User: The target is a CUB domain-containing protein from Paragonimus, possibly just one domain of it. Where does this 66-residue minibinder sit on it?

Target sequence: MHFSPVVKAQAECNNGVIASTSPITYPSIGNYPPNAFCNWRMEVAAGLRVKTTFSSVSIEPSTTPYNDFLLVFDGPTCTSAILAKITGSASPVVTSSDNNTSLMFISNGATQLTGFTASFASSKL

Starting binder: MKELREIVEEMLDPDSDYDEIEERLLEYAKDEDTRELVELIVDQAKKGDKEFREKAKAALLERLEA

Structure prediction before any mutation:
Amino acid sequence: MHFSPVVKAQAECNNGVIASTSPITYPSIGNYPPNAFCNWRMEVAAGLRVKTTFSSVSIEPSTTPYNDFLLVFDGPTCTSAILAKITGSASPVVTSSDNNTSLMFISNGATQLTGFTASFASSKL
Amino acid sequence: MKELREIVEEMLDPDSDYDEIEERLLEYAKDEDTRELVELIVDQAKKGDKEFREKAKAALLERLEA
């Protein structure tokens, strides 16, 4: 029997490529740390899309200039198009154009909240 | 891009002029998503610690060189 690994906030923040066994809950316990700069990459089979849903979102609400935010990219790295910017309790459904999506989470040094859960599924066109 | 690499390197120094760094980096941005990413990351690097600035440098260099 295999469980999705639960990793300390720091290790969870720098996980690299994550198999789409979802969900990812960041942080797994407590509040996200200040000065976080985190990246996750989700990959599904070639020919499919990544459908990402968010739940339990609690990120310090802000608008330009943003304090804490989660970005969703349409590809494996931050060189890809930005599909969503998430703050507060926004819980969008985001579908990539190809078989990769990636996330970037950034927090400042002020307010820390409970973060987010991201669930991933393969989707045909 | 030797000049771009020098600009992002300046971001590692917390005493740098981050408004000037942002302005110079924006000259390399070719689309609105990239401009927004530069603004978001440079603003946070100004407020961050050393480790944050190193990650910010890497991300901006990757984005702007693509």

Model: Its third and fourth helices lie across a surface of strands and loops. The target offers hydrophobic side chains there, including Phe37, Phe69, Leu71, Phe73 and Ile106, along with Asn35, Lys85 and a loop running from Thr77 to Ile82. All structures here are computed, and every verdict on binding is a prediction from a modeled interface, not a measurement.

User: What does p.Asp33Arg/p.Glu36Asp do to the starting binder?

Model: The pair is predicted to impair binding greatly. Both positions lie in helix 3. Arg33 keeps the hydrogen bond to the target's Ile82 backbone, but the shorter Asp36 loses the salt bridge to target Lys85. That loss is a plausible cause, though the charge reversal at 33 may contribute.

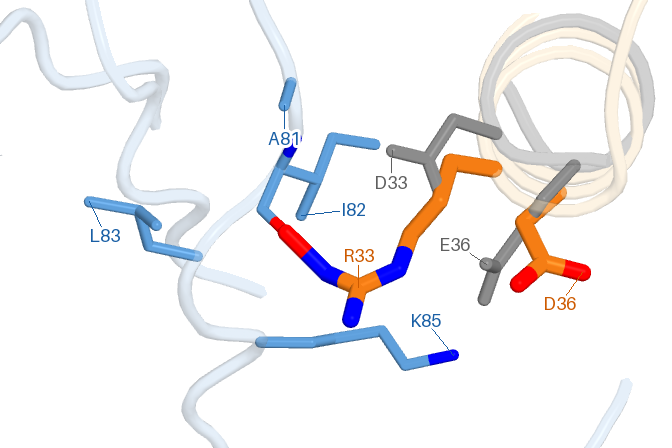
The p.Asp33Arg/p.Glu36Asp site near target Ile82 and Lys85, with old side chains in gray, new ones in orange and target residues in blue. Dashes in these pictures mark polar contacts in a single prediction; the text counts only contacts that most of the models share.

User: And p.Asp33Asn alone?

Model: This design is expected to be a weaker binder. Asp33 rests against the target's Ile82 and hydrogen-bonds to its backbone, whereas Asn33 only grazes it. Despite its similar size, the amide seems a poorer partner for that backbone.

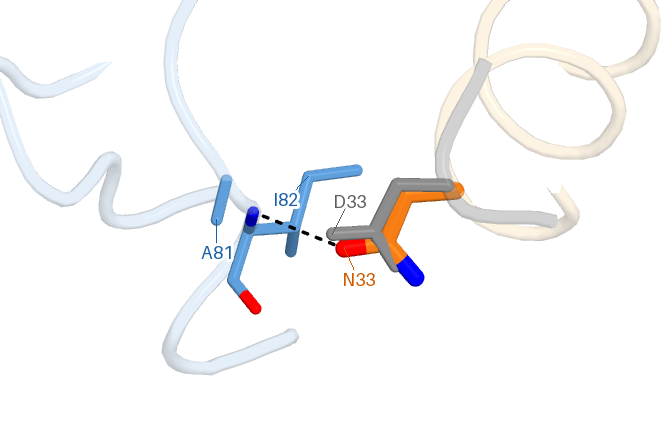
Close-up of p.Asp33Asn with target Ala81 and Ile82.

User: How does p.Gln44Phe/p.Phe52Val fare?

Model: It is predicted to impair binding. In helix 3, Phe44 finds new nonpolar contacts but cannot make Gln44's hydrogen bonds to the backbone of target Tyr66 and Asn67. In helix 4, the small Val52 reaches only target Asn35, giving up Ala36, Phe37 and Ile106. Either change could be responsible.

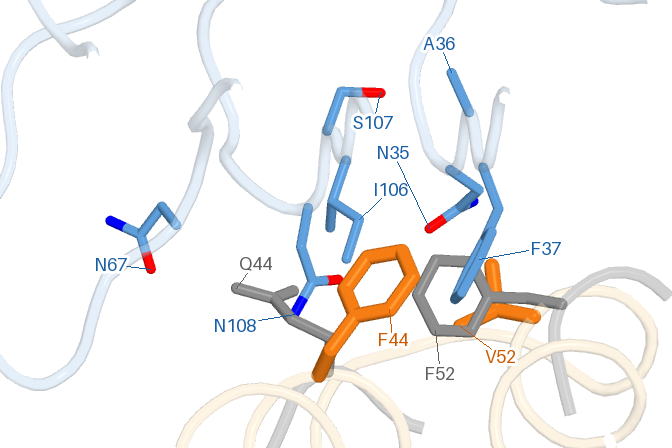
The p.Gln44Phe/p.Phe52Val pair beside target Asn35, Phe37, Asn67 and Ile106.

User: What about p.Gly48Arg, in the loop between those helices?

Model: A weaker binder is expected. Gly48 hardly meets the target, while Arg48 hydrogen-bonds to its Asn35 and touches Asn108. These gains don't explain the result; perhaps the loop needs glycine's backbone freedom.

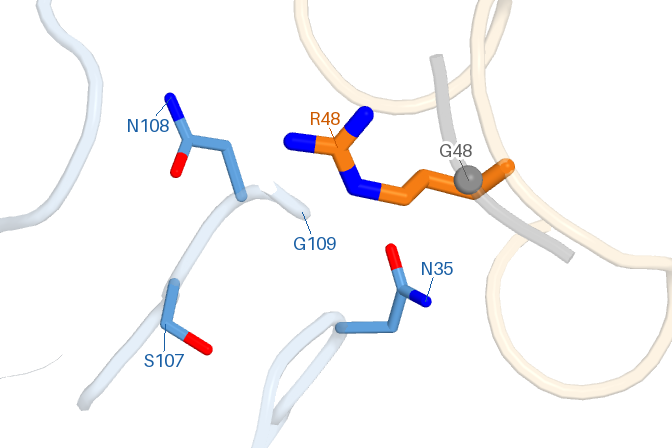
Close-up of p.Gly48Arg with target Asn35, Ser107, Asn108 and Gly109.

User: What happens with p.Lys55Glu/p.Ala56Gln in helix 4?

Model: Binding is predicted to be severely impaired. Lys55 normally lies along the target's Phe37 and hydrogen-bonds to its backbone, with Ala56 just brushing that residue. The variant cannot be placed reliably, so its contacts are unknown. Glutamate could not donate that hydrogen bond, and glutamine might crowd the ring.

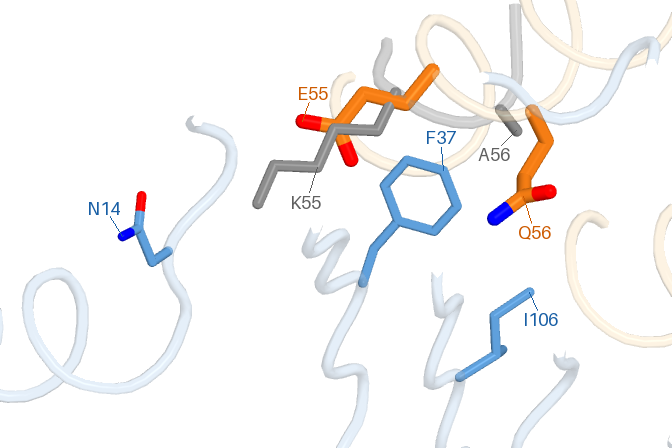
The p.Lys55Glu/p.Ala56Gln site with target Asn14, Phe37 and Ile106.

User: And p.Ala56Pro?

Model: That is expected to give a weaker binder. Pro56 sits closer against the target's Phe37, but binder Ile41 loses Phe37, Phe52 loses Ile106, and Gln44 loses its bond to Tyr66. Proline lacks the backbone hydrogen a helix needs, so it probably distorts helix 4.

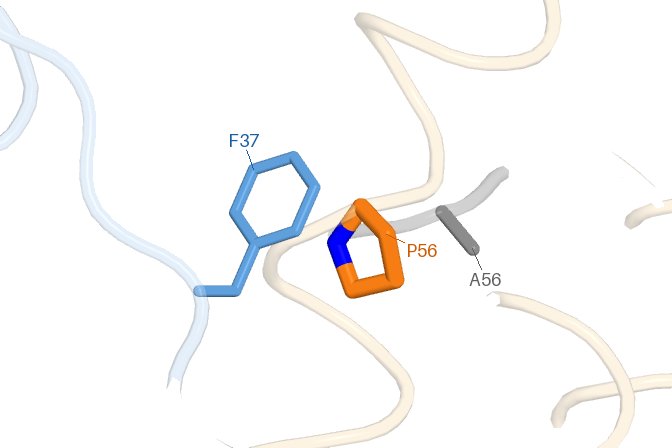
Close-up of p.Ala56Pro next to target Phe37.

User: What does p.Lys55Arg do?

Model: Predicted binding is essentially unchanged, and the starting sequence remains the best design so far. Arg55 preserves both the side-chain contact and the backbone hydrogen bond with target Phe37. Like lysine, it has a long hydrocarbon stem ending in a positively charged donor.

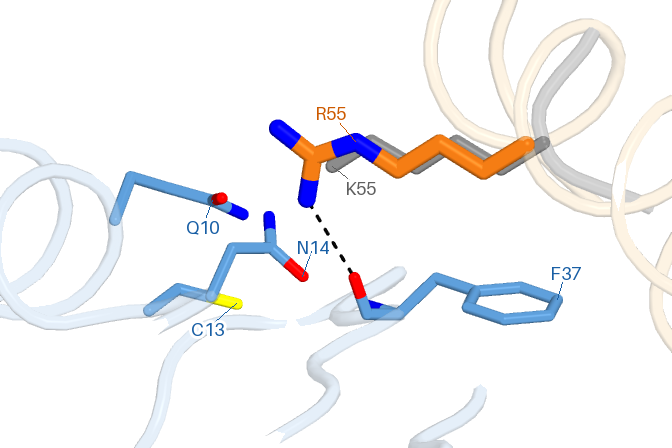
The p.Lys55Arg substitution with target Gln10, Cys13, Asn14 and Phe37.

User: How about p.Gln44Tyr/p.Lys55Met?

Model: This design is expected to be a much weaker binder. Tyr44 spreads over more of the target and hydrogen-bonds to the backbone from Tyr66 to Asp68. Met55 still touches target Phe37 but cannot bond to its backbone. That loss may outweigh the gains, or the tyrosine may itself be too bulky.

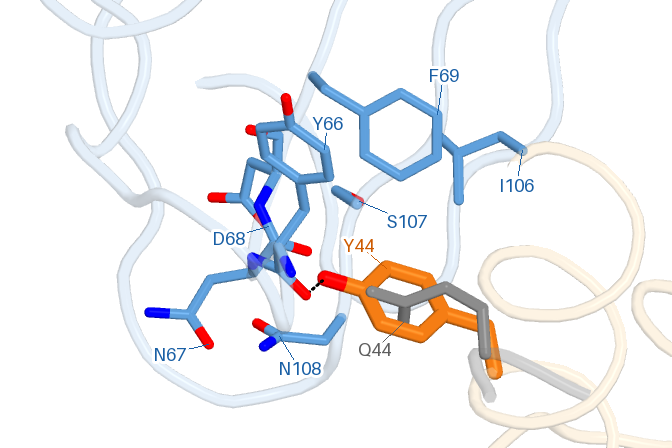
Close-up of p.Gln44Tyr among target residues Tyr66 to Phe69 and Ile106 to Asn108.

User: What is the effect of p.Glu22Lys, in helix 2?

Model: It is predicted to improve binding, and this becomes the best design so far. Neither side chain at 22 has a lasting contact with the target. Elsewhere, the target's Lys85 now rests against binder Leu40 in place of Glu36. That hardly explains the gain, which might reflect the acidic binder's altered charge balance.

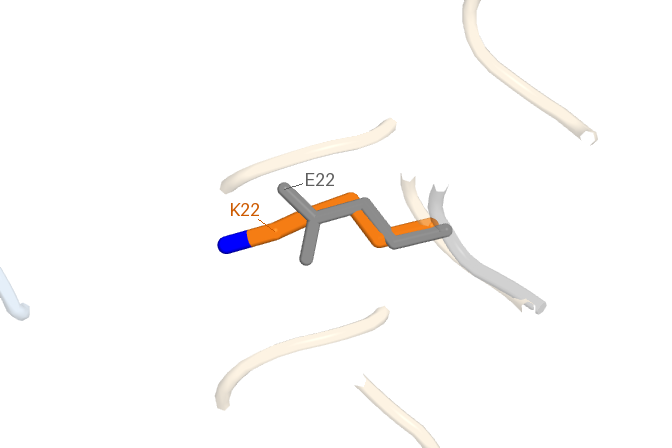
The p.Glu22Lys substitution, with no target residue near enough to be drawn.

User: With Lys22 kept, what does p.Leu37Met/p.Lys55Ile do?

Model: It is predicted to impair binding sharply. In helix 3, Met37 abandons leucine's partner, target Phe73, for Cys78 and Met104. Ile55 touches target Phe37 without the backbone hydrogen bond. This echoes the methionine at 55, although again a second substitution prevents assigning blame.

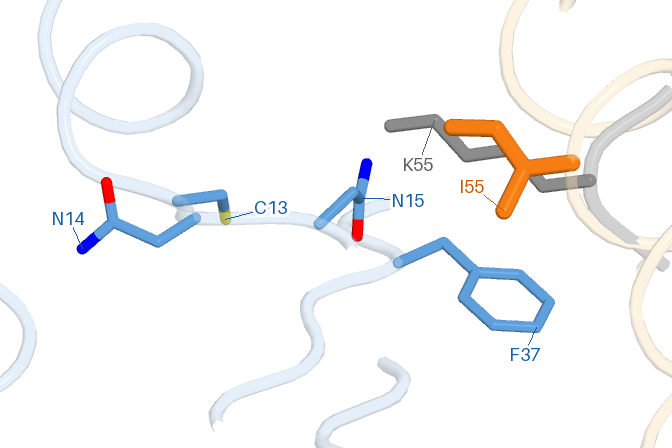
Close-up of p.Lys55Ile with target Cys13, Asn14, Asn15 and Phe37.

User: And p.Ile41Leu/p.Phe52Gln?

Model: The result is expected to be a stronger binder, and both substitutions carry forward. Leu41, in helix 3, meets the target's Phe37 as isoleucine does. Gln52 gives up phenylalanine's contact with target Ile106 but stays against Asn35 and Phe37, and adds hydrogen bonds to the backbone of Ala36 and Ser107. An amide can both donate and accept, which plausibly suits this exposed backbone, though Leu41 may share the credit.

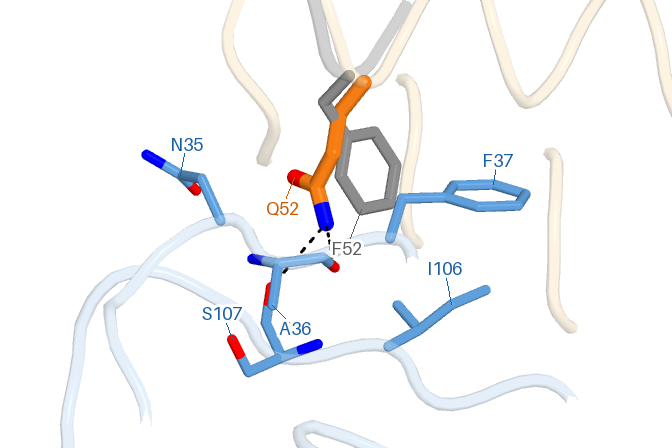
The p.Phe52Gln substitution with target Asn35, Ala36, Phe37, Ile106 and Ser107.

User: What does p.Leu41Glu/p.Asp43Glu do to that design?

Model: A far weaker binder is expected, with no trustworthy placement on the target. Beforehand, Leu41 lies against target Phe37, while Asp43 only skims Pro65. Putting a charge into a hydrophobic patch at 41 seems the likelier problem, but the two are not separated.

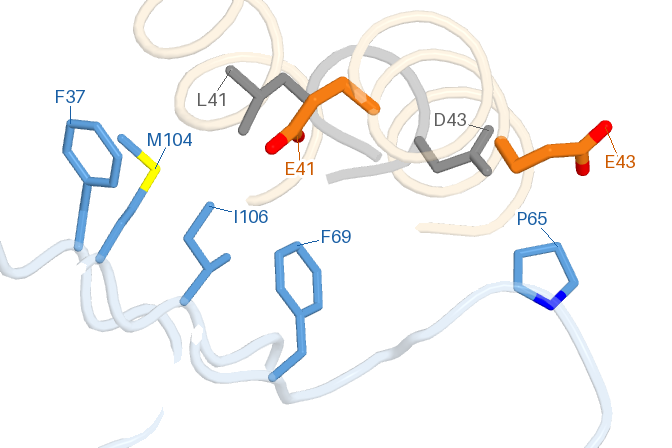
The p.Leu41Glu/p.Asp43Glu pair with target Phe37, Pro65, Phe69, Met104 and Ile106.

User: What about p.Asp49Gly/p.Gln52Phe?

Model: Together they are predicted to impair binding greatly. In the loop, Gly49 loses aspartate's contact with target Asn35. Phe52 recovers target Ile106 but forfeits the backbone hydrogen bonds, and binder Lys47 loses its bond to target Asn67. The added hydrophobic contact apparently cannot make up for these losses.

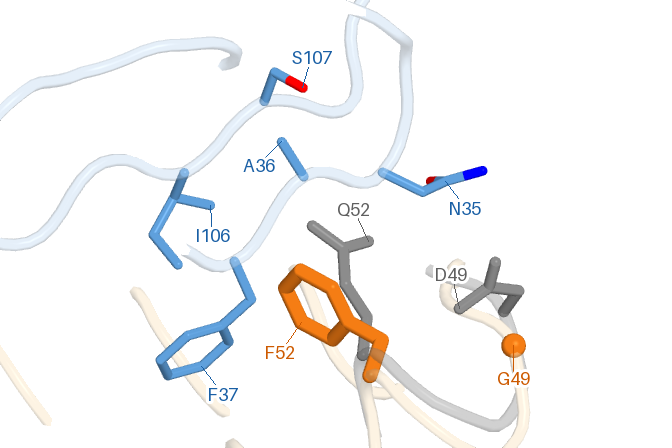
Close-up of p.Asp49Gly/p.Gln52Phe with target Asn35, Ala36, Phe37, Ile106 and Ser107.

User: And p.Leu41Trp/p.Gln52Phe?

Model: This design is expected to be a weaker binder. Trp41 extends beyond target Phe37 to Cys78 and Met104, while binder Leu40 loses target Leu71, suggesting that the large ring shifts the helix. Phe52 again lacks glutamine's hydrogen bonds. Both reversions fit a preference for Gln52, though neither isolates it.

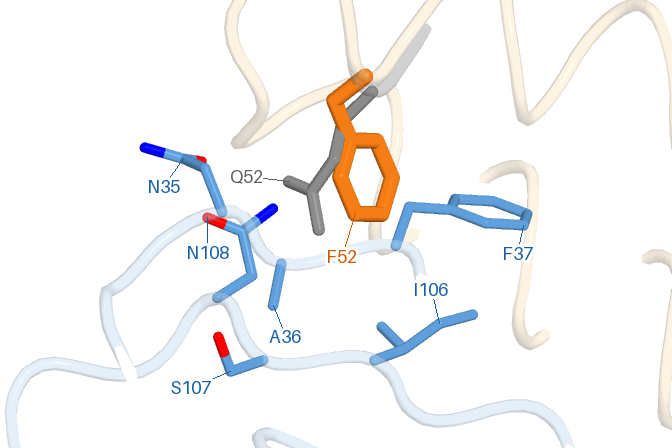
The p.Gln52Phe substitution between target residues Asn35 to Phe37 and Ile106 to Asn108.

User: What happens with p.Gln44Ala?

Model: Predicted binding stays about the same, so Gln44 is retained. Ala44 keeps contact with target Ile106 but drops Phe69 and the backbone hydrogen bonds to Tyr66 and Asn67, while binder Lys47 gains target Asn108. Those bonds therefore seem dispensable, making their loss a doubtful explanation for the earlier Phe44 result.

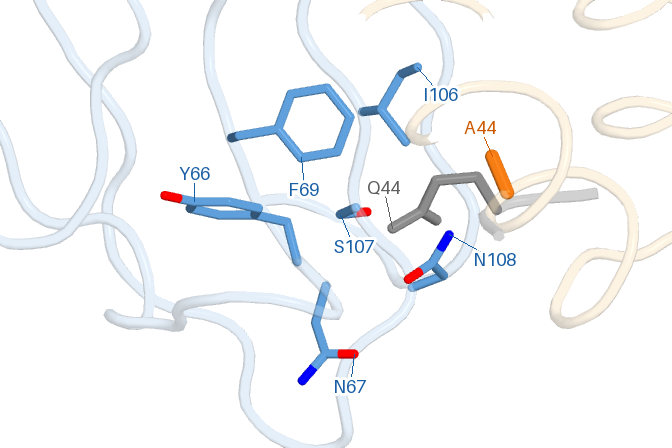
Close-up of p.Gln44Ala with target Tyr66, Asn67, Phe69 and Ile106.

User: How does p.Gln52Glu fare?

Model: It is predicted to impair binding severely. Glu52 keeps target Asn35 and the bond to Ala36, but loses Phe37 and the bond to Ser107; binder Asp49 also slips off Asn35. Glutamate has nearly glutamine's shape, so the likely reasons are its charge and the missing donor group.

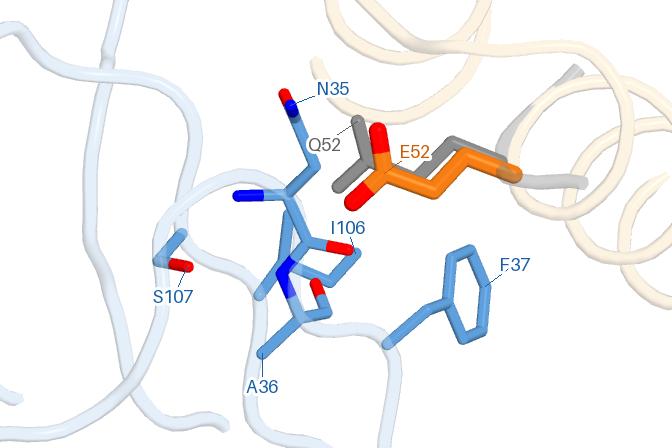
The p.Gln52Glu substitution with target Asn35, Ala36, Phe37, Ile106 and Ser107.

User: What does p.Met1Ser/p.Asp49Thr do?

Model: This design is expected to be a stronger binder and takes over as the best design so far. Position 1 stays away from the target, and Thr49 touches target Asn35 as aspartate does. Binder Gln52 adds a hydrogen bond to the Asn35 backbone, and Asp43 settles against target Pro65, while Gln44 loses its backbone bonds. A neutral residue at 49 may help Gln52 seat itself, but Ser1 could also contribute.

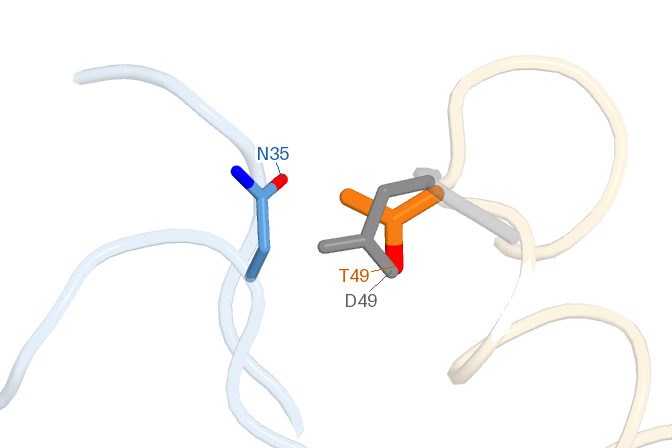
Close-up of p.Asp49Thr beside target Asn35.

User: Building on that, what about p.Lys55Tyr/p.Arg63Ile?

Model: A much weaker binder is expected, and its position on the target is too uncertain to read contacts from. The pair replaces the helix 4 donors that hold the target's backbone: Lys55 at Phe37, and Arg63 at Cys78 and Ser80. Losing either anchor could account for it.

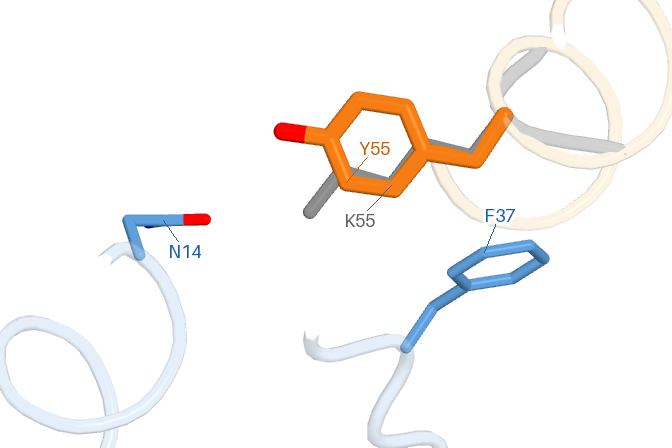
The p.Lys55Tyr substitution, laid onto the earlier design's pose, with target Asn14 and Phe37.

User: And p.Asp33Ser/p.Ala66Gly?

Model: It is predicted to leave binding much as it is, and is not carried forward. Ser33 keeps the hydrogen bond to the target's Ile82 backbone and leans on Ala81, while binder Glu36 and Leu37 pick up Ile82. At the binder's tail, Gly66 lets go of target Thr79. A negative charge at 33 thus appears unnecessary.

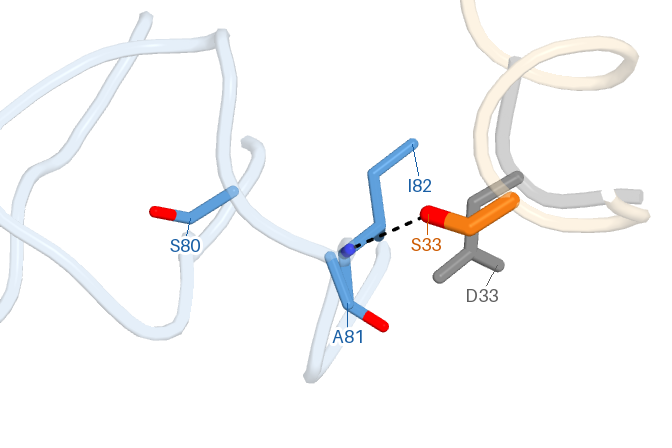
Close-up of p.Asp33Ser with target Ser80, Ala81 and Ile82.

User: Which design is best overall?

Model: The one carrying p.Met1Ser/p.Glu22Lys/p.Ile41Leu/p.Asp49Thr/p.Phe52Gln. It is expected to be a much stronger binder than the start, and its interface is modeled with confidence.

Final binder: SKELREIVEEMLDPDSDYDEIKERLLEYAKDEDTRELVELLVDQAKKGTKEQREKAKAALLERLEA

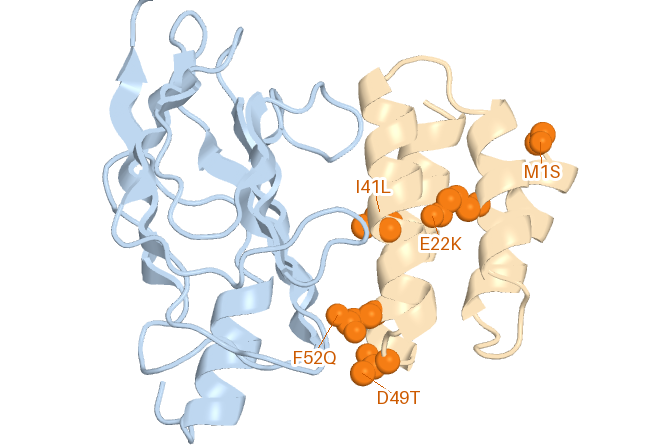
The whole final complex, with the target pale blue, the binder pale orange and side chains that differ from the start as orange spheres.

User: So what does this target want from a binder?

Model: The predictions favor an aliphatic face on helix 3: Leu37 against target Phe73, Leu40 against Tyr66, Phe69 and Leu71, and Leu41 against Phe37. Beside it, they favor Glu36 reaching target Lys85, and aspartate or serine at 33 bonding to the Ile82 backbone.

On helix 4, they favor side chains that hydrogen-bond to the target's backbone: a neutral glutamine at 52 for Asn35, Ala36 and Ser107, lysine or arginine at 55 for Phe37, and probably Arg63 for Cys78 and Ser80. The best design also keeps Gly48 and has Thr49 in the loop, plus the remote Lys22, whose benefit the contacts leave unexplained. Position 44 tolerates alanine.

They disfavor Asn33, Arg48, Glu52 and Pro56. With less certainty, since these come only in pairs, they also disfavor a shorter acid at 36, charge or bulk at 41, aromatics at 44, and acidic or hydrophobic residues at 55.